Scientist: The target is the rRNA methyltransferase Spb1 from Giardia intestinalis, possibly just one domain of it: MDFEARNKMSLSAVEKHNATLSTIQERLKNVFPDAKLIKVIDNTPPQSIGKGAHVTLQINCSDFKGLTLIRRHRLVSAVVDDLVESNRIHAISYLLSDK

The starting nanobody, numbered sequentially along its chain, is: QVQLQESGGGLVQAGGSLRLSCAASGTKFLPLAMGWYRQAPGKEREFVAAIKLMGTTNYADSVKGRFTISRDNAKNTVYLQMNSLKPEDTAVYYCAVEDGYSRSDGPDLYWGQGTQVTVSS

This is the structural model for those sequences.
Amino acid sequence: MDFEARNKMSLSAVEKHNATLSTIQERLKNVFPDAKLIKVIDNTPPQSIGKGAHVTLQINCSDFKGLTLIRRHRLVSAVVDDLVESNRIHAISYLLSDK
Amino acid sequence: QVQLQESGGGLVQAGGSLRLSCAASGTKFLPLAMGWYRQAPGKEREFVAAIKLMGTTNYADSVKGRFTISRDNAKNTVYLQMNSLKPEDTAVYYCAVEDGYSRSDGPDLYWGQGTQVTVSS
Repeated sequence: MDFEARNKMSLSAVEKHNATLSTIQERLKNVFPDAKLIKVIDNTPPQSIGKGAHVTLQINCSDFKGLTLIRRHRLVSAVVDDLVESNRIHAISYLLSDK
Repeated sequence: QVQLQESGGGLVQAGGSLRLSCAASGTKFLPLAMGWYRQAPGKEREFVAAIKLMGTTNYADSVKGRFTISRDNAKNTVYLQMNSLKPEDTAVYYCAVEDGYSRSDGPDLYWGQGTQVTVSS
């Protein structure tokens, strides 16, 4: 008999997590309407769902031409910084291209 | 080039209200933050209020509860509603805009020309 403890996520936690991902995607599409690619990659470990999302934000957009890497990060992070402050996002990585 | 057009300043009696507006043009992207600073004669420019792209607000302690900042992204405009005005609020009020789209050698903040607010006792 396996006594492995299972953390059972509430449906509310999964729904909030998925709503966070959808909110990020919608915001990025609105802010970067000419982007060739907008992808919100969910890196959240299953046991961490409900404790803030871990995401990689991948954006290919010509709006980045002429911007330093630090400025590209600031532009993208400004779209989601309220979600970071409210702990809906726990970790962000960036894959930003001007293509 | 980013341009800011401020309006709404003037002369008002203590306890009165004014609403400042600042319309931004020439931006390629919505400003990451918009806000207001003020400078009284002989004093350093001081922060008043700011609002971020997604709506988070910050206020100086001296204006909390009396001033309200808001933005209308469709009009690319920031507003400062100033209530319960005091003589110590007398200053030139400057609109400031953070344009995150600036190239490596451009300024991080753009400033308006300023609008005079005078509160008489």

Colleague: All structures and binding outcomes here are computed rather than measured.

Scientist: Is predicted binding diminished in the M54H variant?

Colleague: Yes, diminished. The binder's Met54, in CDR2, packs against target Arg27 and Val79, whereas the histidine variant has no reliable pose. A flexible methionine may settle more easily than a rigid ring in this background, but there are no new contacts to confirm that.

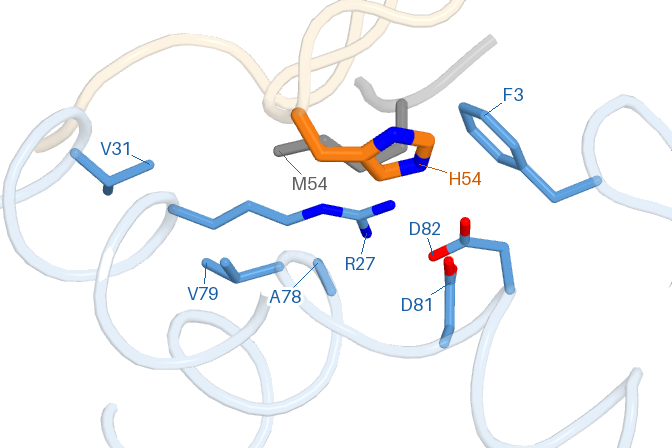
M54H near target Arg27, Val79 and Asp82, with the old side chain gray, the new one orange and target residues blue. Only one of the repeated predictions is pictured each time, with dashes for its possible hydrogen bonds; some don't hold up in repeat predictions, and the text doesn't count them.

Scientist: Does K52I/M54L/S102T improve predicted binding?

Colleague: No, it makes it worse, and the binder cannot be placed with confidence. In CDR2, isoleucine cannot replace Lys52's salt bridge to target Glu85, and leucine reshapes the side chain against target Arg27 and Val79. Ser102, in CDR3, only grazes the target. The missing charge is a plausible cause, though it isn't isolated.

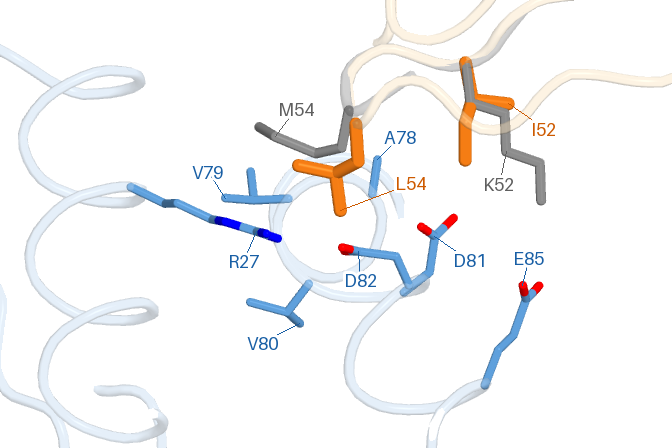
M54L and K52I overlaid on the parent's pose, near target Arg27, Val79 and Glu85.

Scientist: Rate F29Y/E98Y/Y101R as positive, negative or null for predicted affinity.

Colleague: Negative, most likely, with no dependable pose. In the parent, CDR1's Phe29 lies against target Phe32 and Leu75, while in CDR3, Glu98 pairs with target Arg74 and Tyr101 rests on target Leu67. Removing an acid and adding arginine may both be unwelcome near the target's own arginines.

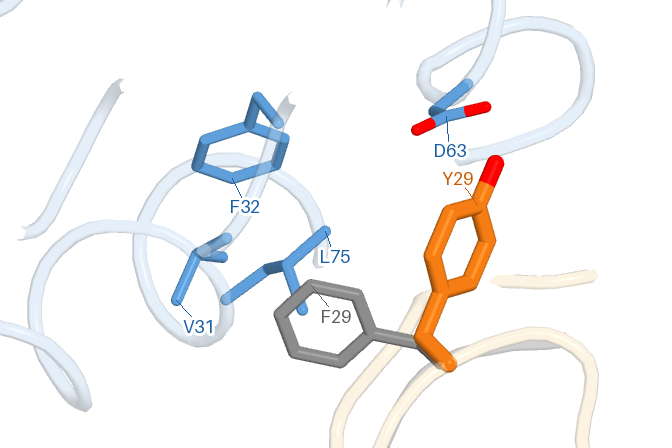
F29Y overlaid on the parent's pose, near target Phe32 and Leu75.

Scientist: Does L32E weaken binding in the prediction?

Colleague: Yes, and no convincing pose emerges. The binder's Leu32, in CDR1, packs on target Arg74 and Ala78. An acid beside arginine sounds attractive, but this spot probably needs nonpolar packing, and partly burying a charge is costly.

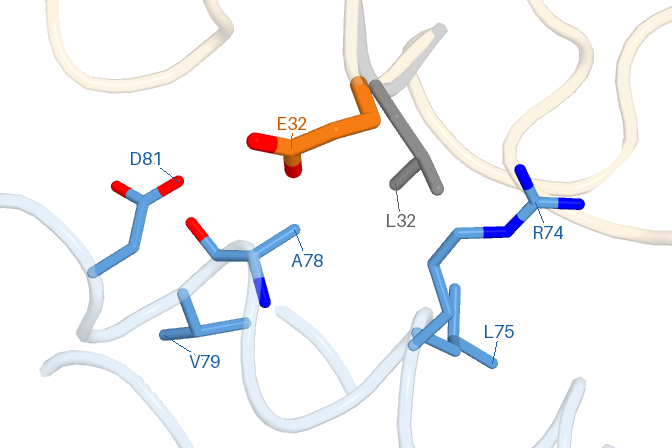
L32E overlaid on the parent's pose, near target Arg74 and Ala78.

Scientist: Is L32I/Y101W/R103K expected to improve binding?

Colleague: Yes, and it becomes the parent. The binder's Ile32 keeps target Arg74 and Ala78 and adds Leu75. Trp101 moves from target Leu67 to Phe32, Asp63 and Leu75, a largely nonpolar patch that should suit its broad ring. Lys103 stays on target Gly66, trading a hydrogen bond to the Lys65 backbone for one from its own backbone to Arg71.

Elsewhere, the binder's Ser104 gains a backbone hydrogen bond with target Gly66 and Thr56 meets target Glu85, while Phe29 leaves target Leu75 and Lys52 loses its salt bridge. The three mutations share the credit.

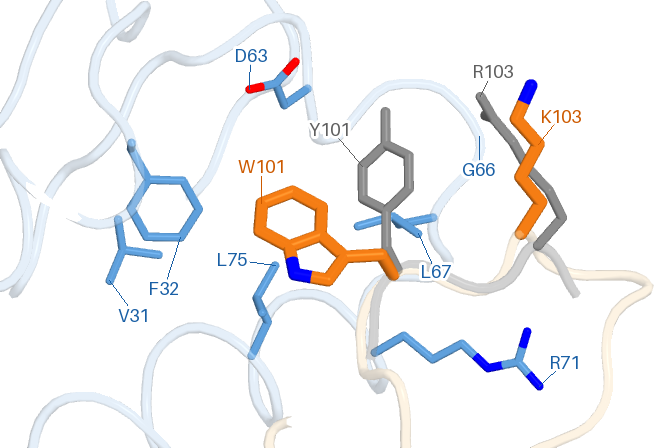
Y101W and R103K near target Phe32, Asp63, Gly66, Arg71 and Leu75.

Scientist: How does D105L rate for predicted affinity?

Colleague: Negative, most likely. Asp105, in CDR3, has no steady target contact, and leucine only brushes target Thr68 and Arg71. The binder's Phe29 and Trp101 gain some packing, but its Thr56 contact and the backbone hydrogen bonds of Lys103 and Ser104 disappear. The aspartate may help shape the loop without touching the target.

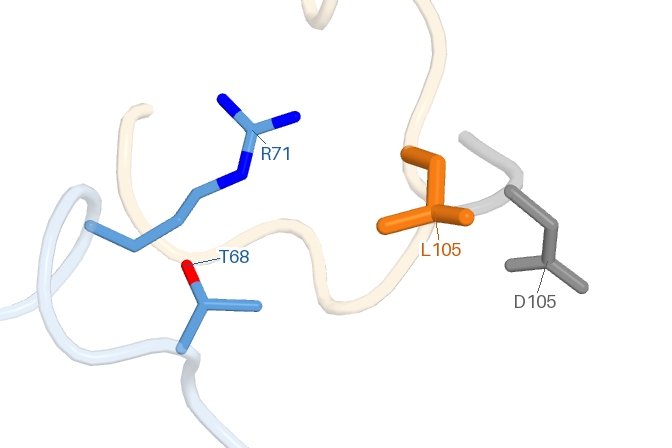
D105L near target Thr68 and Arg71, with the parent overlaid on the variant's pose.

Scientist: Is modelled binding diminished in L53V/M54Q/E98D?

Colleague: Yes, despite some new contacts. In CDR2, Val53 packs on target Ala78 and Val79, where leucine hardly reaches Ala78. Gln54 keeps methionine's packing and adds a hydrogen bond to target Asp81, and Asp98 preserves the salt bridge to target Arg74. But the pose shifts. The binder's Lys28 and Phe29 gain contacts, while Ile32 loses target Arg74, Thr56 loses target Glu85 and Trp101 loses target Phe32. Those losses may outweigh the gains.

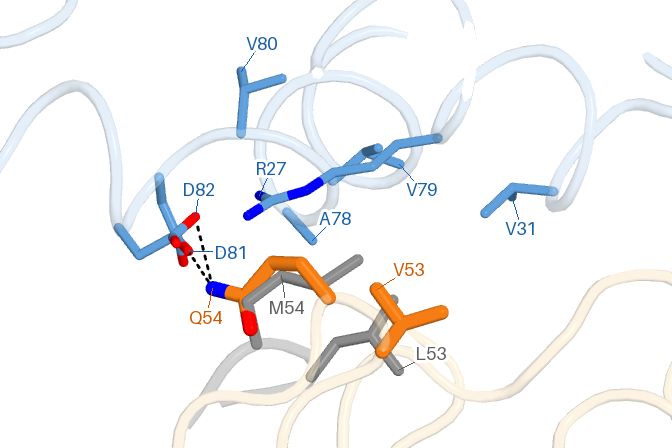
M54Q and L53V near target Arg27, Ala78, Val79 and Asp81.

Scientist: Does M54H improve predicted binding in the current parent?

Colleague: Yes, and it is carried forward. His54 keeps methionine's packing on target Arg27, Val79 and Asp82, and adds a hydrogen bond to the Val79 backbone. The binder's Lys52 regains its salt bridge to target Glu85 and Lys28 reaches target Asp63, though Ile32 slips off target Leu75. The same mutation sets the starting design back, so L32I/Y101W/R103K presumably positions the binder to make use of the ring.

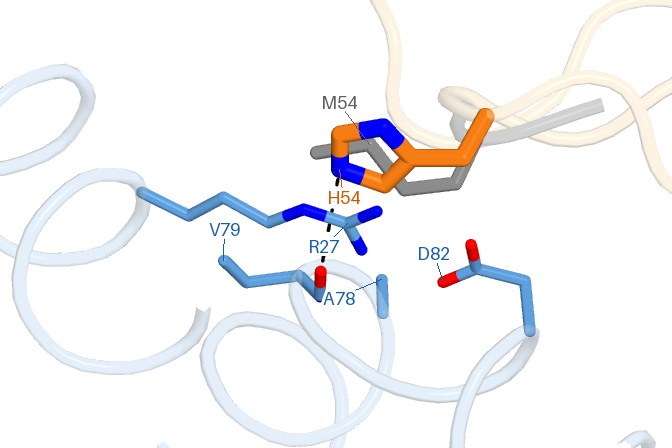
M54H near target Arg27, Val79 and Asp82.

Scientist: Positive, negative or null for I32E/G100Y/S102W?

Colleague: Strongly negative in the prediction, without a credible pose. The binder's Ile32 packs on target Ala78, and glutamate again puts a charge there. In CDR3, Gly100 skims target Leu67, Arg71 and Leu75, and Ser102's backbone hydrogen-bonds to target Arg71. Two large rings may not fit where the loop runs so close.

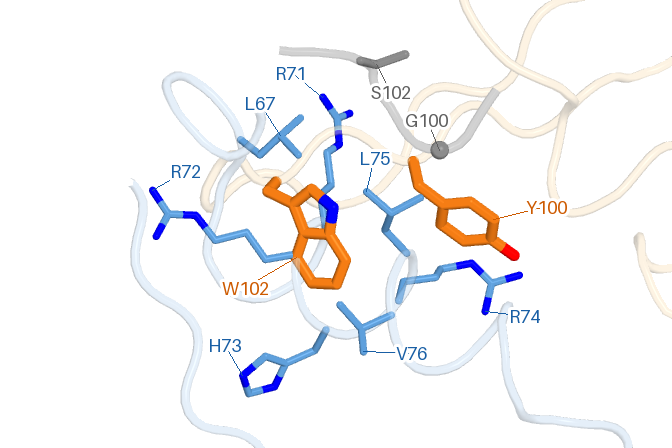
S102W and G100Y overlaid on the parent's pose, near target Leu67, Arg71 and Leu75.

Scientist: Does predicted binding fall with I32V/L53F/E98Y/S104D?

Colleague: Yes, sharply, and the pose becomes uncertain. Near target Ala78, the binder's position 32 shrinks while 53 grows. Tyrosine removes Glu98's salt bridge to target Arg74, and aspartate adds charge where Ser104's backbone bonds with target Gly66. Any of the four could contribute.

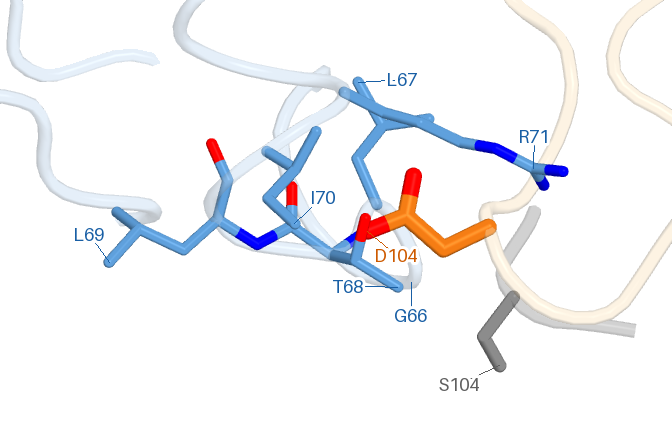
S104D overlaid on the parent's pose, near target Gly66, Thr68 and Arg71.

Scientist: Is E98Y/S102T/S104T/G106N predicted to bind better?

Colleague: No, far worse, with no trustworthy placement. Besides removing the acid that pairs with target Arg74, it alters three CDR3 residues that bind through their backbones: Ser102 and Gly106 to target Arg71, and Ser104 to target Gly66. Branching a serine or replacing a glycine can change the shapes a loop prefers, which might disrupt those bonds.

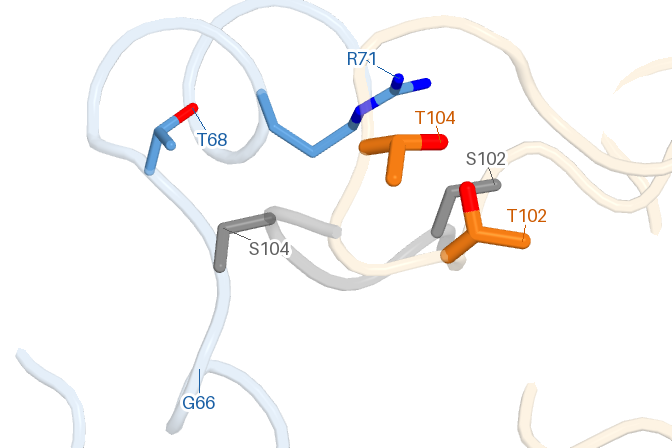
S104T and S102T near target Gly66, Thr68 and Arg71.

Scientist: Rate T56K/W101M/D108Q for expected affinity.

Colleague: Strongly negative. In CDR2, Lys56 turns threonine's packing on target Glu85 into a salt bridge. But Trp101's contacts with target Val31, Phe32, Asp63 and Leu75 give way to glancing ones from methionine. Gln108 gives up the aspartate's salt bridge to target Arg71, and the binder's Gly106 loses its bond to that arginine too. One new ion pair apparently cannot make up for so much lost from CDR3.

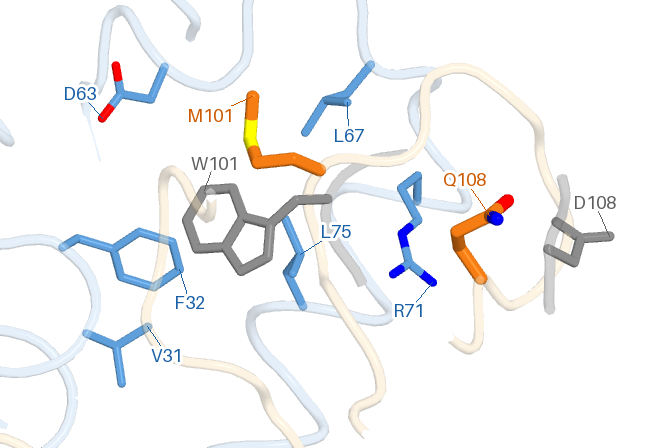
W101M and D108Q near target Val31, Phe32, Arg71 and Leu75.

Scientist: Is computed binding diminished in K28R/K52N/E98Y/P107W?

Colleague: Yes, greatly, and no pose is well supported. Arginine could in principle keep Lys28's salt bridge to target Asp63, but asparagine lacks the charge Lys52 offers target Asp81 and Glu85. Tryptophan adds bulk where Pro107 just grazes target Arg71, and Glu98's pairing with target Arg74 is removed again. Every variant with E98Y so far fares badly, which casts suspicion on it, although it never appears alone.

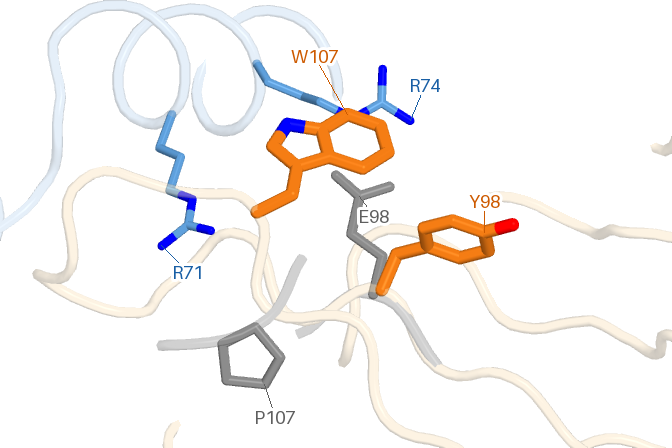
E98Y and P107W overlaid on the parent's pose, near target Arg71 and Arg74.

Scientist: Does S104Y improve predicted binding?

Colleague: No, it makes it much worse. Ser104's backbone hydrogen bond with target Gly66 disappears, and the tyrosine makes only faint contact with target Arg71. The binder's Lys52 also loses target Glu85, and Trp101 loses target Val31. With these neighbors, the loop seems unable to hold both the ring and the backbone bond.

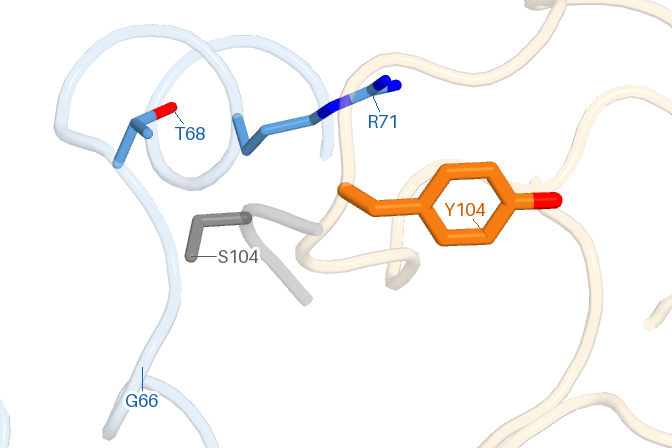
S104Y near target Gly66, Thr68 and Arg71.

Scientist: How would you rate L30I/S102A/K103R/S104Y?

Colleague: Positive for predicted affinity, and it becomes the parent. Here Tyr104 keeps the backbone bond with target Gly66 and also packs against that residue. In CDR1, Ile30 reaches target Val31, where leucine has no steady contact. Ala102 and Arg103 give up their predecessors' hydrogen bonds and touch the target only lightly. The binder's Trp101 exchanges target Val31 for Leu67, and His54 packs less on target Val79.

Since S104Y alone is unfavorable, its companions matter. The changes at 102 and 103 may let the loop accommodate tyrosine, or Ile30 may supply much of the gain.

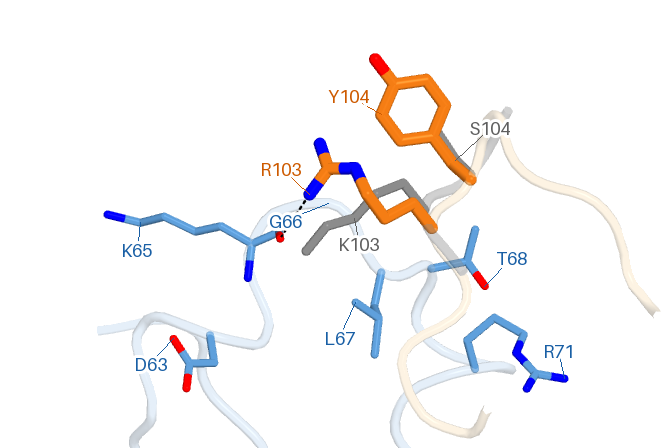
K103R and S104Y near target Lys65, Gly66, Leu67 and Arg71.

Scientist: Is predicted binding diminished in the L53G variant?

Colleague: Yes, severely, leaving no reliable pose. The binder's Leu53 makes only slight contact with target Ala78 and Val79, so contacts alone don't explain this. Glycine may loosen CDR2 between Lys52 and His54, both of which engage the target.

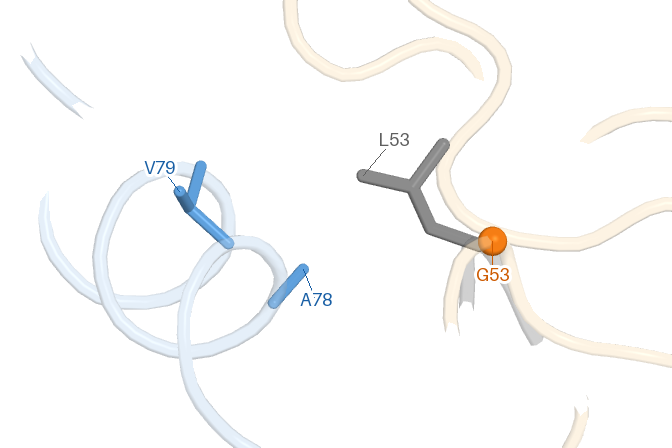
L53G overlaid on the parent's pose, near target Ala78 and Val79.

Scientist: Which design comes out best overall?

Colleague: The one carrying L30I/L32I/M54H/Y101W/S102A/S104Y, with position 103 back to arginine. It is predicted to bind far better than the start, with moderate confidence in the interface. Its sequence is: QVQLQESGGGLVQAGGSLRLSCAASGTKFIPIAMGWYRQAPGKEREFVAAIKLHGTTNYADSVKGRFTISRDNAKNTVYLQMNSLKPEDTAVYYCAVEDGWARYDGPDLYWGQGTQVTVSS

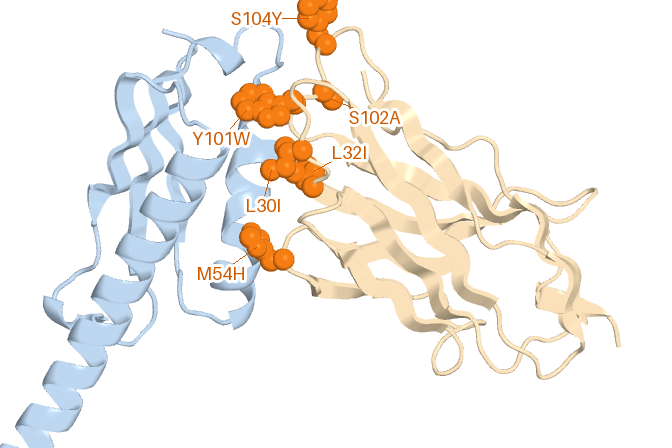
The whole final complex, with the target pale blue, the binder pale orange and side chains that differ from the start as orange spheres.

Scientist: What does this target want from a binder?

Colleague: The predictions favor nonpolar packing flanked by complementary charges. The binder's Trp101 offers a broad ring to target Phe32, Asp63, Leu67 and Leu75, while Ile30 and Ile32 cover target Val31 and Ala78. An acid at 98 pairs with target Arg71 and Arg74, Lys28 with target Asp63, and Lys52 with target Asp81 and Glu85.

In the right background, His54 hydrogen-bonds to target Arg27 and the Val79 backbone, with Thr56 bonding to target Glu85 nearby. CDR3 does best when its backbone can bond from position 99 to target Arg71 and from 104 to target Gly66.

The predictions disfavor glutamate at binder position 32, glycine at 53, leucine at 105, and tyrosine at 104 without its accompanying mutations. Less certainly, because the evidence comes from combined mutations, they argue against removing the charges at 52, 98 or 108, replacing Trp101 with methionine, or putting large rings at 100 and 102.